# Fitting a minibinder to a greasy patch with a charged rim

How can a small protein cover exposed hydrophobic side chains while accommodating the arginines and lysines beside them? That is the problem posed by this largely helical site on the small subunit of 3-isopropylmalate dehydratase from Bacillota, possibly represented here by just one domain.

Target sequence: MKISGKVVVYNHDNISTDQIIPGPYGYIKDMKEMAEHCLEGADRTLRERFRTVGNIFVAGSNFGCGSSREYAVIVLKESGVQAIVLKSAARIWYRNSVNLGLPVIFCQTLPDSIKEGEEIEIDLAAGTIREFATGVIHQGEGPSDFVMSMYKEGGIKPLMRKRVLGELPER

Starting binder, 63 residues: GREELFERFEKEFEVYMKFNDKLDENPDEIYELFQEFFDGLDEGEDDDDLLENFKRGVERLRQ

Computed backbone of the complex, before any changes:
């Protein structure tokens, strides 16, 4: 599974779930409406940059720390984020990302070198990230086969539905 | 039939998500339980056995 796109870079550590979606906005029922406040606790410009610069988000270590909130993943998806490159993630946030089908690759080097708006290719199966402008290949950490199936199907609920109900295109 | 199995399985998954307030330090273990469920489904195992095995596995992970 390969994902290519331009990056929005916010190479900061310890971006909490409250920074991803501040607590007062957690009462909004409509996820598209809630997503209008995505990352408002970190940098108010990020949401617009996902529309105008790129759809791959790059951040630092311990992303998604704090409380276990599924909507801290949902708002990123609703904002148009297609994949995330991180140095590391909080375990609960990462599990929610996998369960909701938002691809994450771990990489220690890309966040420190990539510039906003540059294009990359994520090869999840190989666990690598290639910069188009330089040809540099970063070694990252790719998902297991099961997590890959979660990303391909868009999360655990679509995967469960497909496997249990047999909703394949051709049978 | 399979719609009932899906609803029961989805219910067990929601229970897992609600009661997992502790950080799950071994996320691969829960995904192995899903894989075991899917393998049993493909092998034609009984629906009640599939759900019971999945539920028991989830309960072990909460310890």
């Amino acid at each position: 599974m390969k994902i290519s796109g331009k990056v929005v870079v916010y190479n900061h550590d310890n971006i909490s779930t409250d920074q991803i979606i501040p607590g007062p906005y957690g009462y909004i029922k409509d996820m598209k409406e809630m997503a209008e406040h995505c990352l408002e606790g970190a940098d108010r410009t990020l949401r617009e940059r996902f529309r105008t610069v790129g759809n791959i988000f790059v951040a630092g270590s311990n992303f998604g720390c704090g409380s276990s909130r599924e909507y801290a993943v949902i708002v990123l998806k609703e904002s148009g984020v297609q994949a995330i490159v991180l140095k590391s993630a909080a375990r609960i946030w990462y599990r929610n990302s996998v369960n909701l089908g938002l691809p994450v690759i771990f990489c220690q080097t890309l966040p420190d070198s990539i510039k906003e708006g540059e294009e990359i290719e994520i090869d999840l199966a190989a666990g690598t990230i290639r910069e188009f402008a330089t040809g540099v290949i970063h070694q990252g950490e790719g998902p297991s086969d099961f997590v890959m199936s979660m990303y391909k199907e868009g999360g655990i609920k679509p995967l469960m539905r497909k496997r249990v109900l047999g909703e394949l295109p051709e049978r | 039939g399979r719609e009932e199995l899906f609803e029961r399985f989805e219910k067990e998954f929601e229970v897992y998500m609600k009661f997992n307030d502790k950080l799950d330090e071994n996320p691969d273990e829960i995904y192995e339980l899903f894989q075991e469920f899917f393998d049993g489904l493909d092998e034609g195992e009984d629906d009640d056995d599939l759900l019971e095995n999945f539920k028991r596995g989830v309960e072990r992970l909460r310890q």

The binder begins with two helices resting on target Phe146, Ile156, Met160 and Val164, while its acidic residues pair with target Arg95, Lys157 and Arg163. All structures and binding outcomes here are computer predictions, not measurements. Each candidate makes one or two swaps in the parent, the best design so far.

## 1. Binder positions 6 and 10

Do leucine in place of Phe6 and tyrosine in place of Glu10 push affinity up or down?

Prediction: Up, and this candidate becomes the parent.

Both sit in the first helix. Leu6 keeps the phenylalanine's contacts with target Met160, Arg161, Val164 and Leu165. Tyr10 touches target Met160 as glutamate does, but also lies against target Lys157 and hydrogen-bonds to its backbone. A ring with a polar tip plausibly suits this border, though either swap could supply the gain.

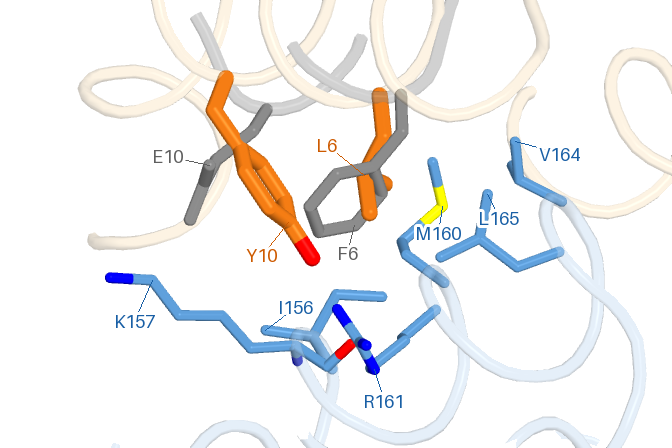
Leucine in place of Phe6 and tyrosine in place of Glu10 near target Lys157, Met160 and Val164, with old side chains gray, new ones orange and target residues blue. Dashes in these pictures mark polar contacts in a single prediction; the text counts only contacts that most of the models share.

## 2. Binder position 37

Tighter or looser binding with histidine in place of Phe37?

Prediction: Much looser.

In the parent, this second-helix ring rests on target Met160. With histidine, the binder has no reliable placement. A polar ring is probably a poor partner for the greasy methionine.

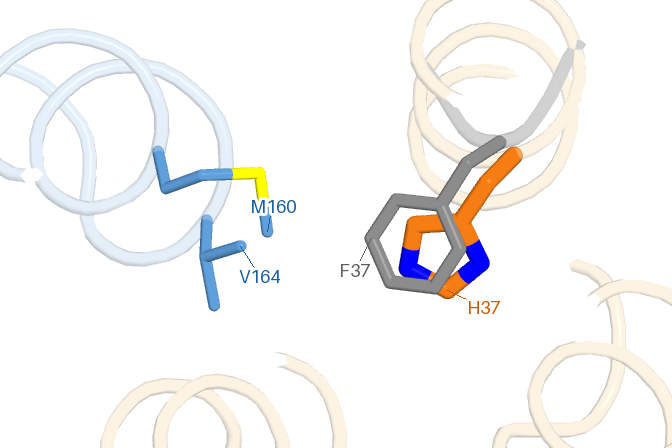
Histidine in place of Phe37, overlaid on the parent's pose, with target Met160 and Val164.

## 3. Binder positions 10 and 41

With arginine in place of Tyr10 and phenylalanine in place of Leu41, is binding better or worse than the parent's?

Prediction: Far worse.

The parent's Tyr10 meets target Lys157 and Met160, and its second-helix Leu41 meets target Val164. The candidate finds no convincing pose. Arginine may be repelled by the lysine, or phenylalanine may crowd the valine; the two effects cannot be separated.

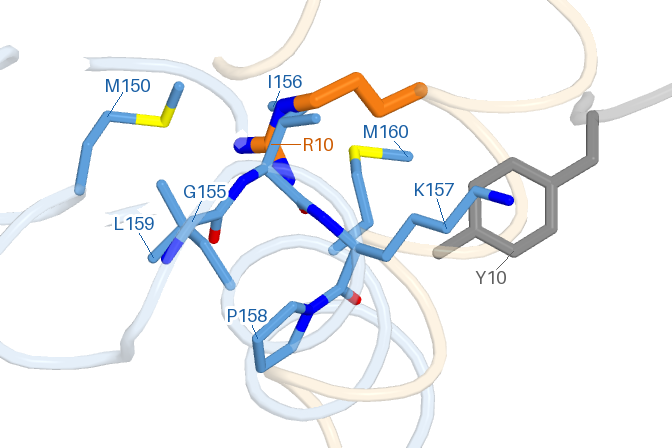
Arginine in place of Tyr10, overlaid on the parent's pose, with target Ile156, Lys157 and Met160.

## 4. Binder positions 2 and 19

Is binding lost with methionine in place of Arg2 and leucine in place of Phe19?

Prediction: Yes, it declines sharply.

In the parent's first helix, Arg2 leans on target Val164 and Phe19 only grazes target Arg95. Such modest contacts do not explain why the candidate's placement becomes uncertain. Phe19 might support the binder's own fold, but either swap could be responsible.

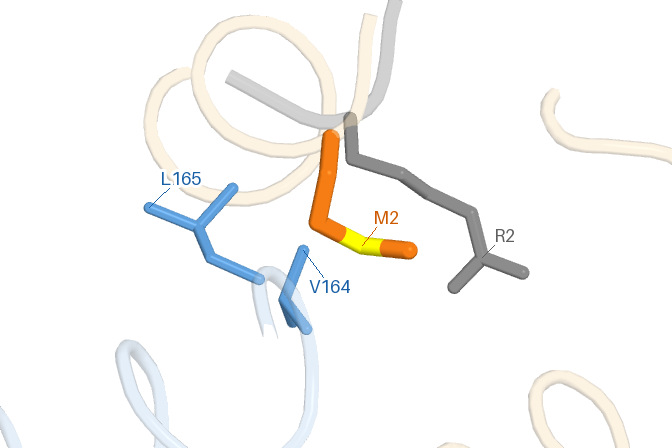
Methionine in place of Arg2, overlaid on the parent's pose, with target Val164 and Leu165.

## 5. Binder position 38

Would you expect tryptophan in place of Phe38 to raise or lower affinity?

Prediction: Lower it.

Either ring reaches from the second helix to target Phe146, Leu159, Met160 and Arg163. The candidate even adds contacts elsewhere, including binder Phe13 with target Asn99, so lost contact is no explanation. Perhaps phenylalanine already fits this hollow closely.

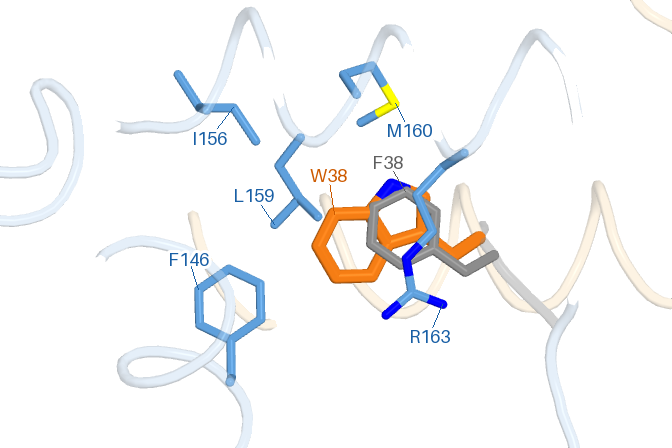
Tryptophan in place of Phe38, with target Phe146, Leu159, Met160 and Arg163.

## 6. Binder position 18

Tighter or looser binding after putting glutamine in place of Lys18?

Prediction: Neither, really, so the parent stays.

This first-helix lysine only brushes target Glu70 and Asn96, and glutamine has no lasting partner. A few contacts appear elsewhere, including a hydrogen bond from binder Tyr16 to target Arg95, but position 18 itself seems peripheral.

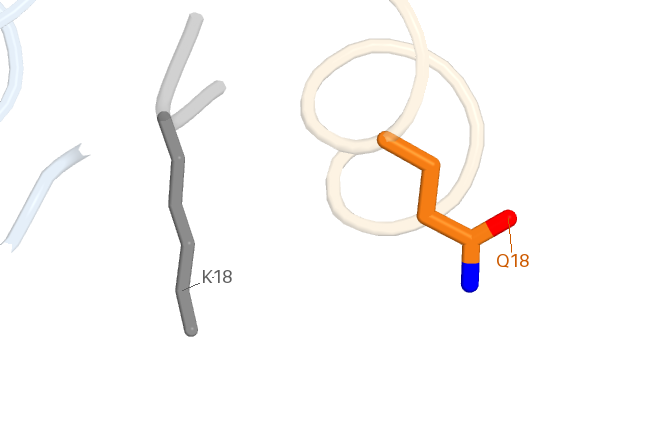
Glutamine in place of Lys18, with the parent overlaid on the new pose and no target residue near enough to draw.

## 7. Binder position 34

Does isoleucine in place of Phe34 leave the binder holding the target better or worse?

Prediction: Better, and the swap is carried forward.

Phenylalanine in this second-helix position touches target Phe146, Ile156 and Met160; isoleucine touches only Phe146. Meanwhile, binder Phe13 comes against target Asn99, and binder Tyr31 hydrogen-bonds to that asparagine. Isoleucine's particular shape may let its neighbours settle more favorably.

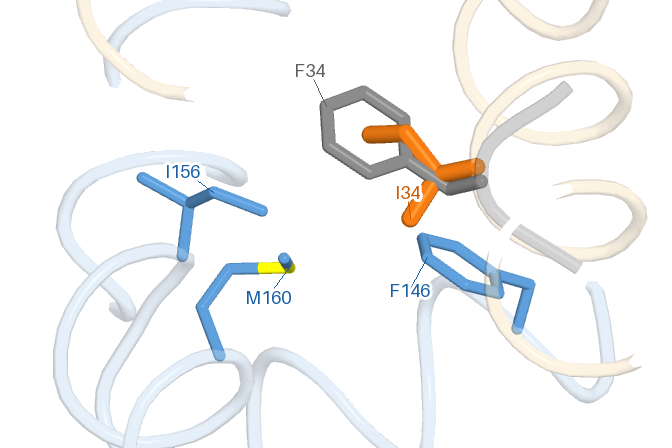
Isoleucine in place of Phe34, with target Phe146, Ile156 and Met160.

## 8. Binder position 25

Is binding lost with alanine in place of Glu25?

Prediction: No, it is about the same, and the parent is retained.

Both side chains, in the loop between the helices, scarcely reach target Arg91, so the charge appears dispensable. Binder Asp21 gains bonds to target Ser68 and Arg95 while binder Phe13 leaves target Asn99, with no clear net effect.

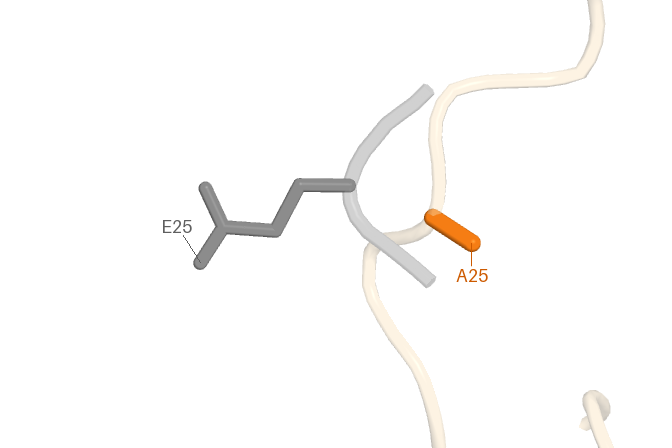
Alanine in place of Glu25, with the parent overlaid on the new pose and no target residue near enough to draw.

## 9. Binder position 9

In your view, does asparagine in place of Phe9 send affinity up or down?

Prediction: Down, a long way.

Phe9 covers target Met160 from the first helix. With asparagine, no dependable complex emerges. A short amide probably cannot replace that hydrophobic cover, and burying it would cost hydrogen bonds to water.

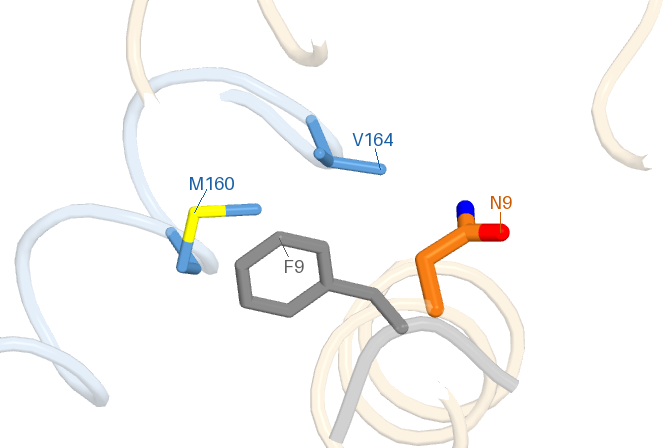
Asparagine in place of Phe9, overlaid on the parent's pose, with target Met160 and Val164.

## 10. Binder position 9

Tighter or looser binding with arginine in place of Phe9?

Prediction: Far looser.

Arginine is long enough to offer some reach toward target Met160, yet the pose is again unresolved. Together with asparagine, this suggests that the position needs a nonpolar surface, which length alone cannot provide.

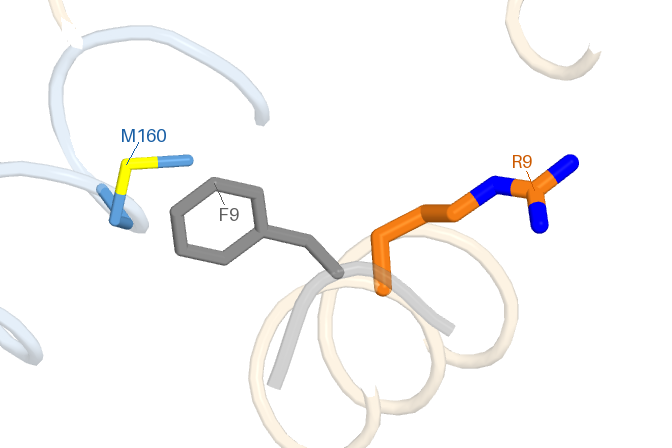
Arginine in place of Phe9, overlaid on the parent's pose, with target Met160.

## 11. Binder positions 20 and 26

With alanine in place of Asn20 and aspartate in place of Asn26, does the candidate grip the target more or less firmly than the parent does?

Prediction: Far more firmly, and both swaps enter the parent.

Late in the first helix, Asn20 hydrogen-bonds to target Ser68 and touches target Ile92. Ala20 instead nestles against target Arg95, hydrogen-bonding to it through the binder backbone. In the loop, Asn26 has no steady partner, whereas Asp26 lies against target Arg91. Binder Asp21 gains a hydrogen bond to target Ser68 and a salt bridge to target Arg95, though binder Tyr31 loses its bond to target Asn99.

A small side chain may admit one arginine while an acid attracts the other, but neither swap is tested alone.

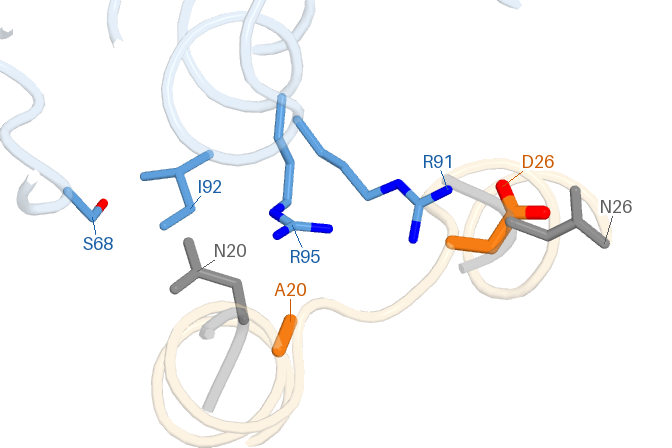
Alanine in place of Asn20 and aspartate in place of Asn26, with target Ser68, Arg91, Ile92 and Arg95.

## 12. Binder position 26

Is binding lost with isoleucine in place of Asp26?

Prediction: Yes, it falls steeply.

The loop residue trades target Arg91 for target Ile92 and Arg95. Binder Ala20 stops packing against that Arg95, binder Glu25 loses its backbone bond to it, and binder Asp21 no longer rests on target Ser68. A branched, greasy group seems to disrupt a polar network that aspartate supports.

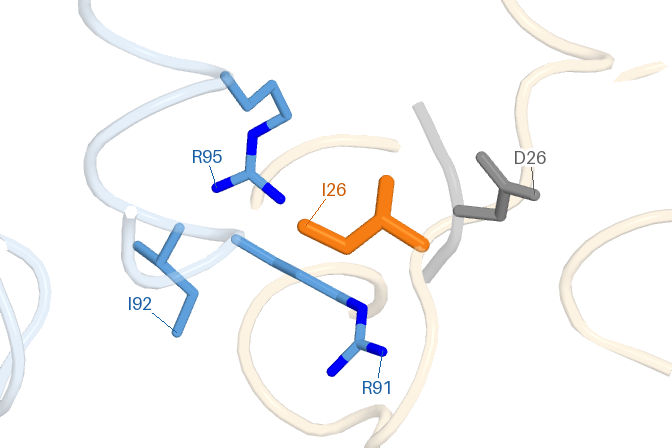
Isoleucine in place of Asp26, with target Arg91, Ile92 and Arg95.

## 13. Binder position 34

Which way does leucine in place of Ile34 move affinity, up or down?

Prediction: Sharply down.

Leucine keeps target Phe146 and adds target Ile156, while binder Asp21 loses its hydrogen bond to target Ser68. These changes hardly explain so large a drop. Still, phenylalanine and leucine both reach target Ile156 and both trail isoleucine, hinting that branching close to the backbone fits best here.

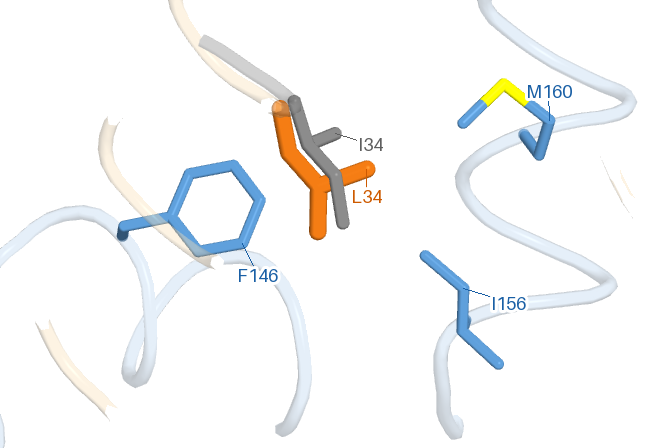
Leucine in place of Ile34, with target Phe146, Ile156 and Met160.

## 14. Binder positions 14 and 27

Tighter or looser binding with aspartate in place of Glu14 and phenylalanine in place of Pro27?

Prediction: Looser.

Neither acid at first-helix position 14 holds a steady target contact. At the start of the second helix, Pro27 touches target Arg91, whereas Phe27 moves to target Tyr94 and Arg95. Among other shifts, binder Leu6 leaves target Leu165 and binder Asp21 stops packing on target Ser68. The ring may displace the binder, although the shorter acid could also weaken its helix.

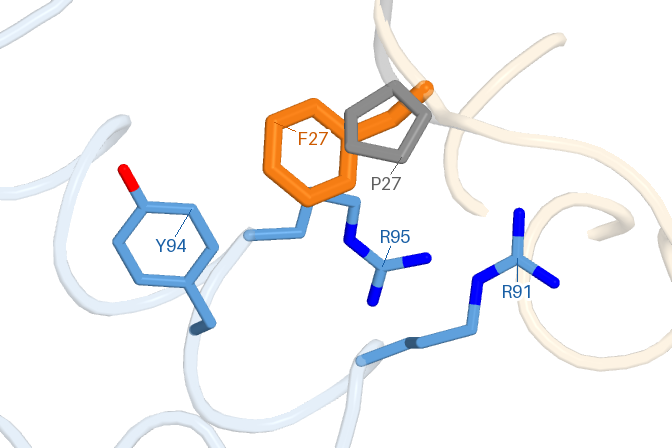
Phenylalanine in place of Pro27, with target Arg91, Tyr94 and Arg95.

## 15. Binder positions 17 and 27

Is binding better or worse than the parent's with glutamine in place of Met17 and phenylalanine in place of Pro27?

Prediction: Worse.

In the first helix, Gln17 exchanges methionine's contact with target Arg95 for a hydrogen bond to target Asn99. Phe27 keeps target Arg91 and adds Tyr94 and Arg95, but binder Ala20, Asp21 and Asp24 each lose an interaction. Both candidates with Phe27 decline, suggesting that proline's rigidity helps position the loop, though each carries a second swap.

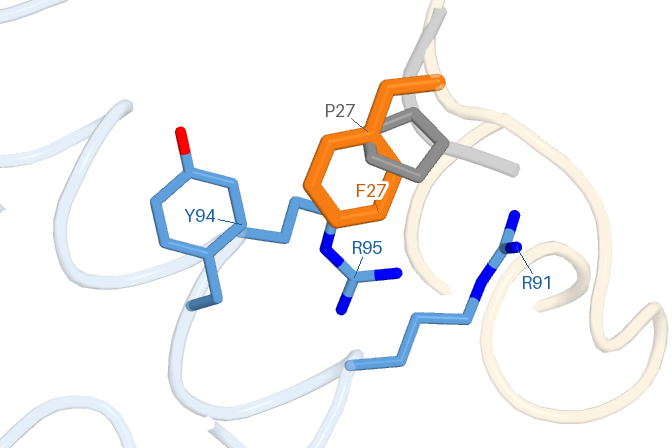
Phenylalanine in place of Pro27 in this candidate, with target Arg91, Tyr94 and Arg95.

## 16. Binder positions 24 and 38

Is binding lost with serine in place of Asp24 and tyrosine in place of Phe38?

Prediction: Yes, it declines severely.

In the loop, Ser24 loses aspartate's salt bridge and backbone hydrogen bond to target Arg91. Tyr38 keeps target Arg163 but leaves Leu159 and Met160. Binder Met17, Ala20 and Glu25 also lose interactions with target Arg95. Removing the charge and adding a hydroxyl to a greasy hollow could each be costly.

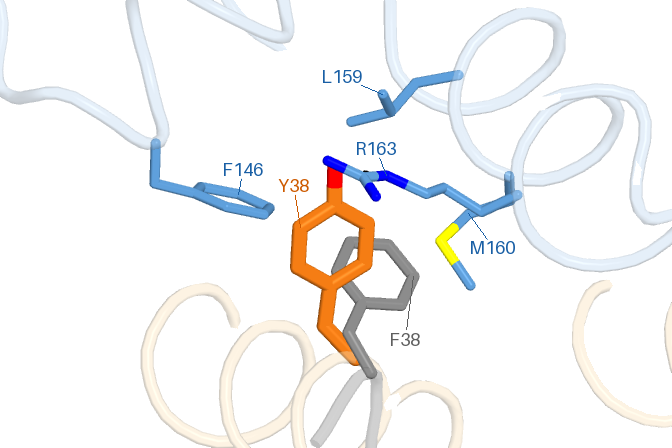
Tyrosine in place of Phe38, with target Phe146, Leu159, Met160 and Arg163.

## What does this target want from a binder?

The best design is candidate 11, carrying Leu6, Tyr10, Ala20, Asp26 and Ile34. It has a confidently modelled interface and is predicted to bind far better than the starting binder.

Final sequence: GREELLERFYKEFEVYMKFADKLDEDPDEIYELIQEFFDGLDEGEDDDDLLENFKRGVERLRQ

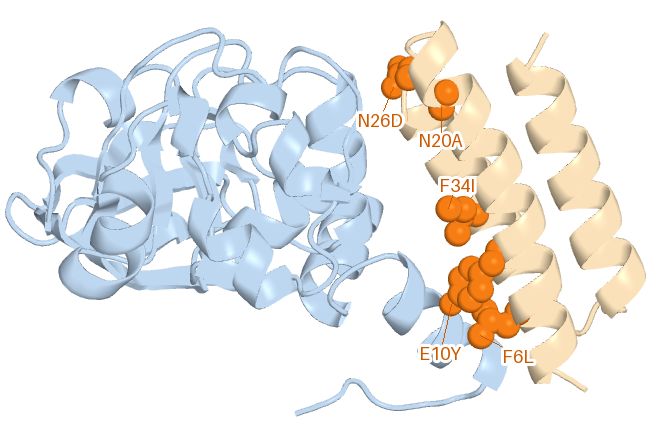
The whole final complex, with the target pale blue, the binder pale orange and side chains that differ from the start as orange spheres.

The predictions favor hydrophobic cover for target Met160 and Val164, supplied by binder Leu6, Phe9, Phe37, Phe38 and Leu41. Binder Tyr10 adds a hydrogen bond to the backbone of target Lys157, while binder Tyr31 and Ile34 meet target Phe146.

Around target Arg91 and Arg95, they favor a small Ala20, acidic Asp21, Asp24 and Asp26, and probably a rigid Pro27 on the binder. At the other edge, binder Glu3 and Asp42 pair with target Arg161 and Arg163. Binder positions 18 and 25 tolerate the swaps tried.

The predictions disfavor polar side chains at binder positions 9 and 37, a larger ring at 38, leucine at 34 and a greasy branch at 26. Extra contacts alone do not bring better predicted binding; matching shape and charge appears to matter more.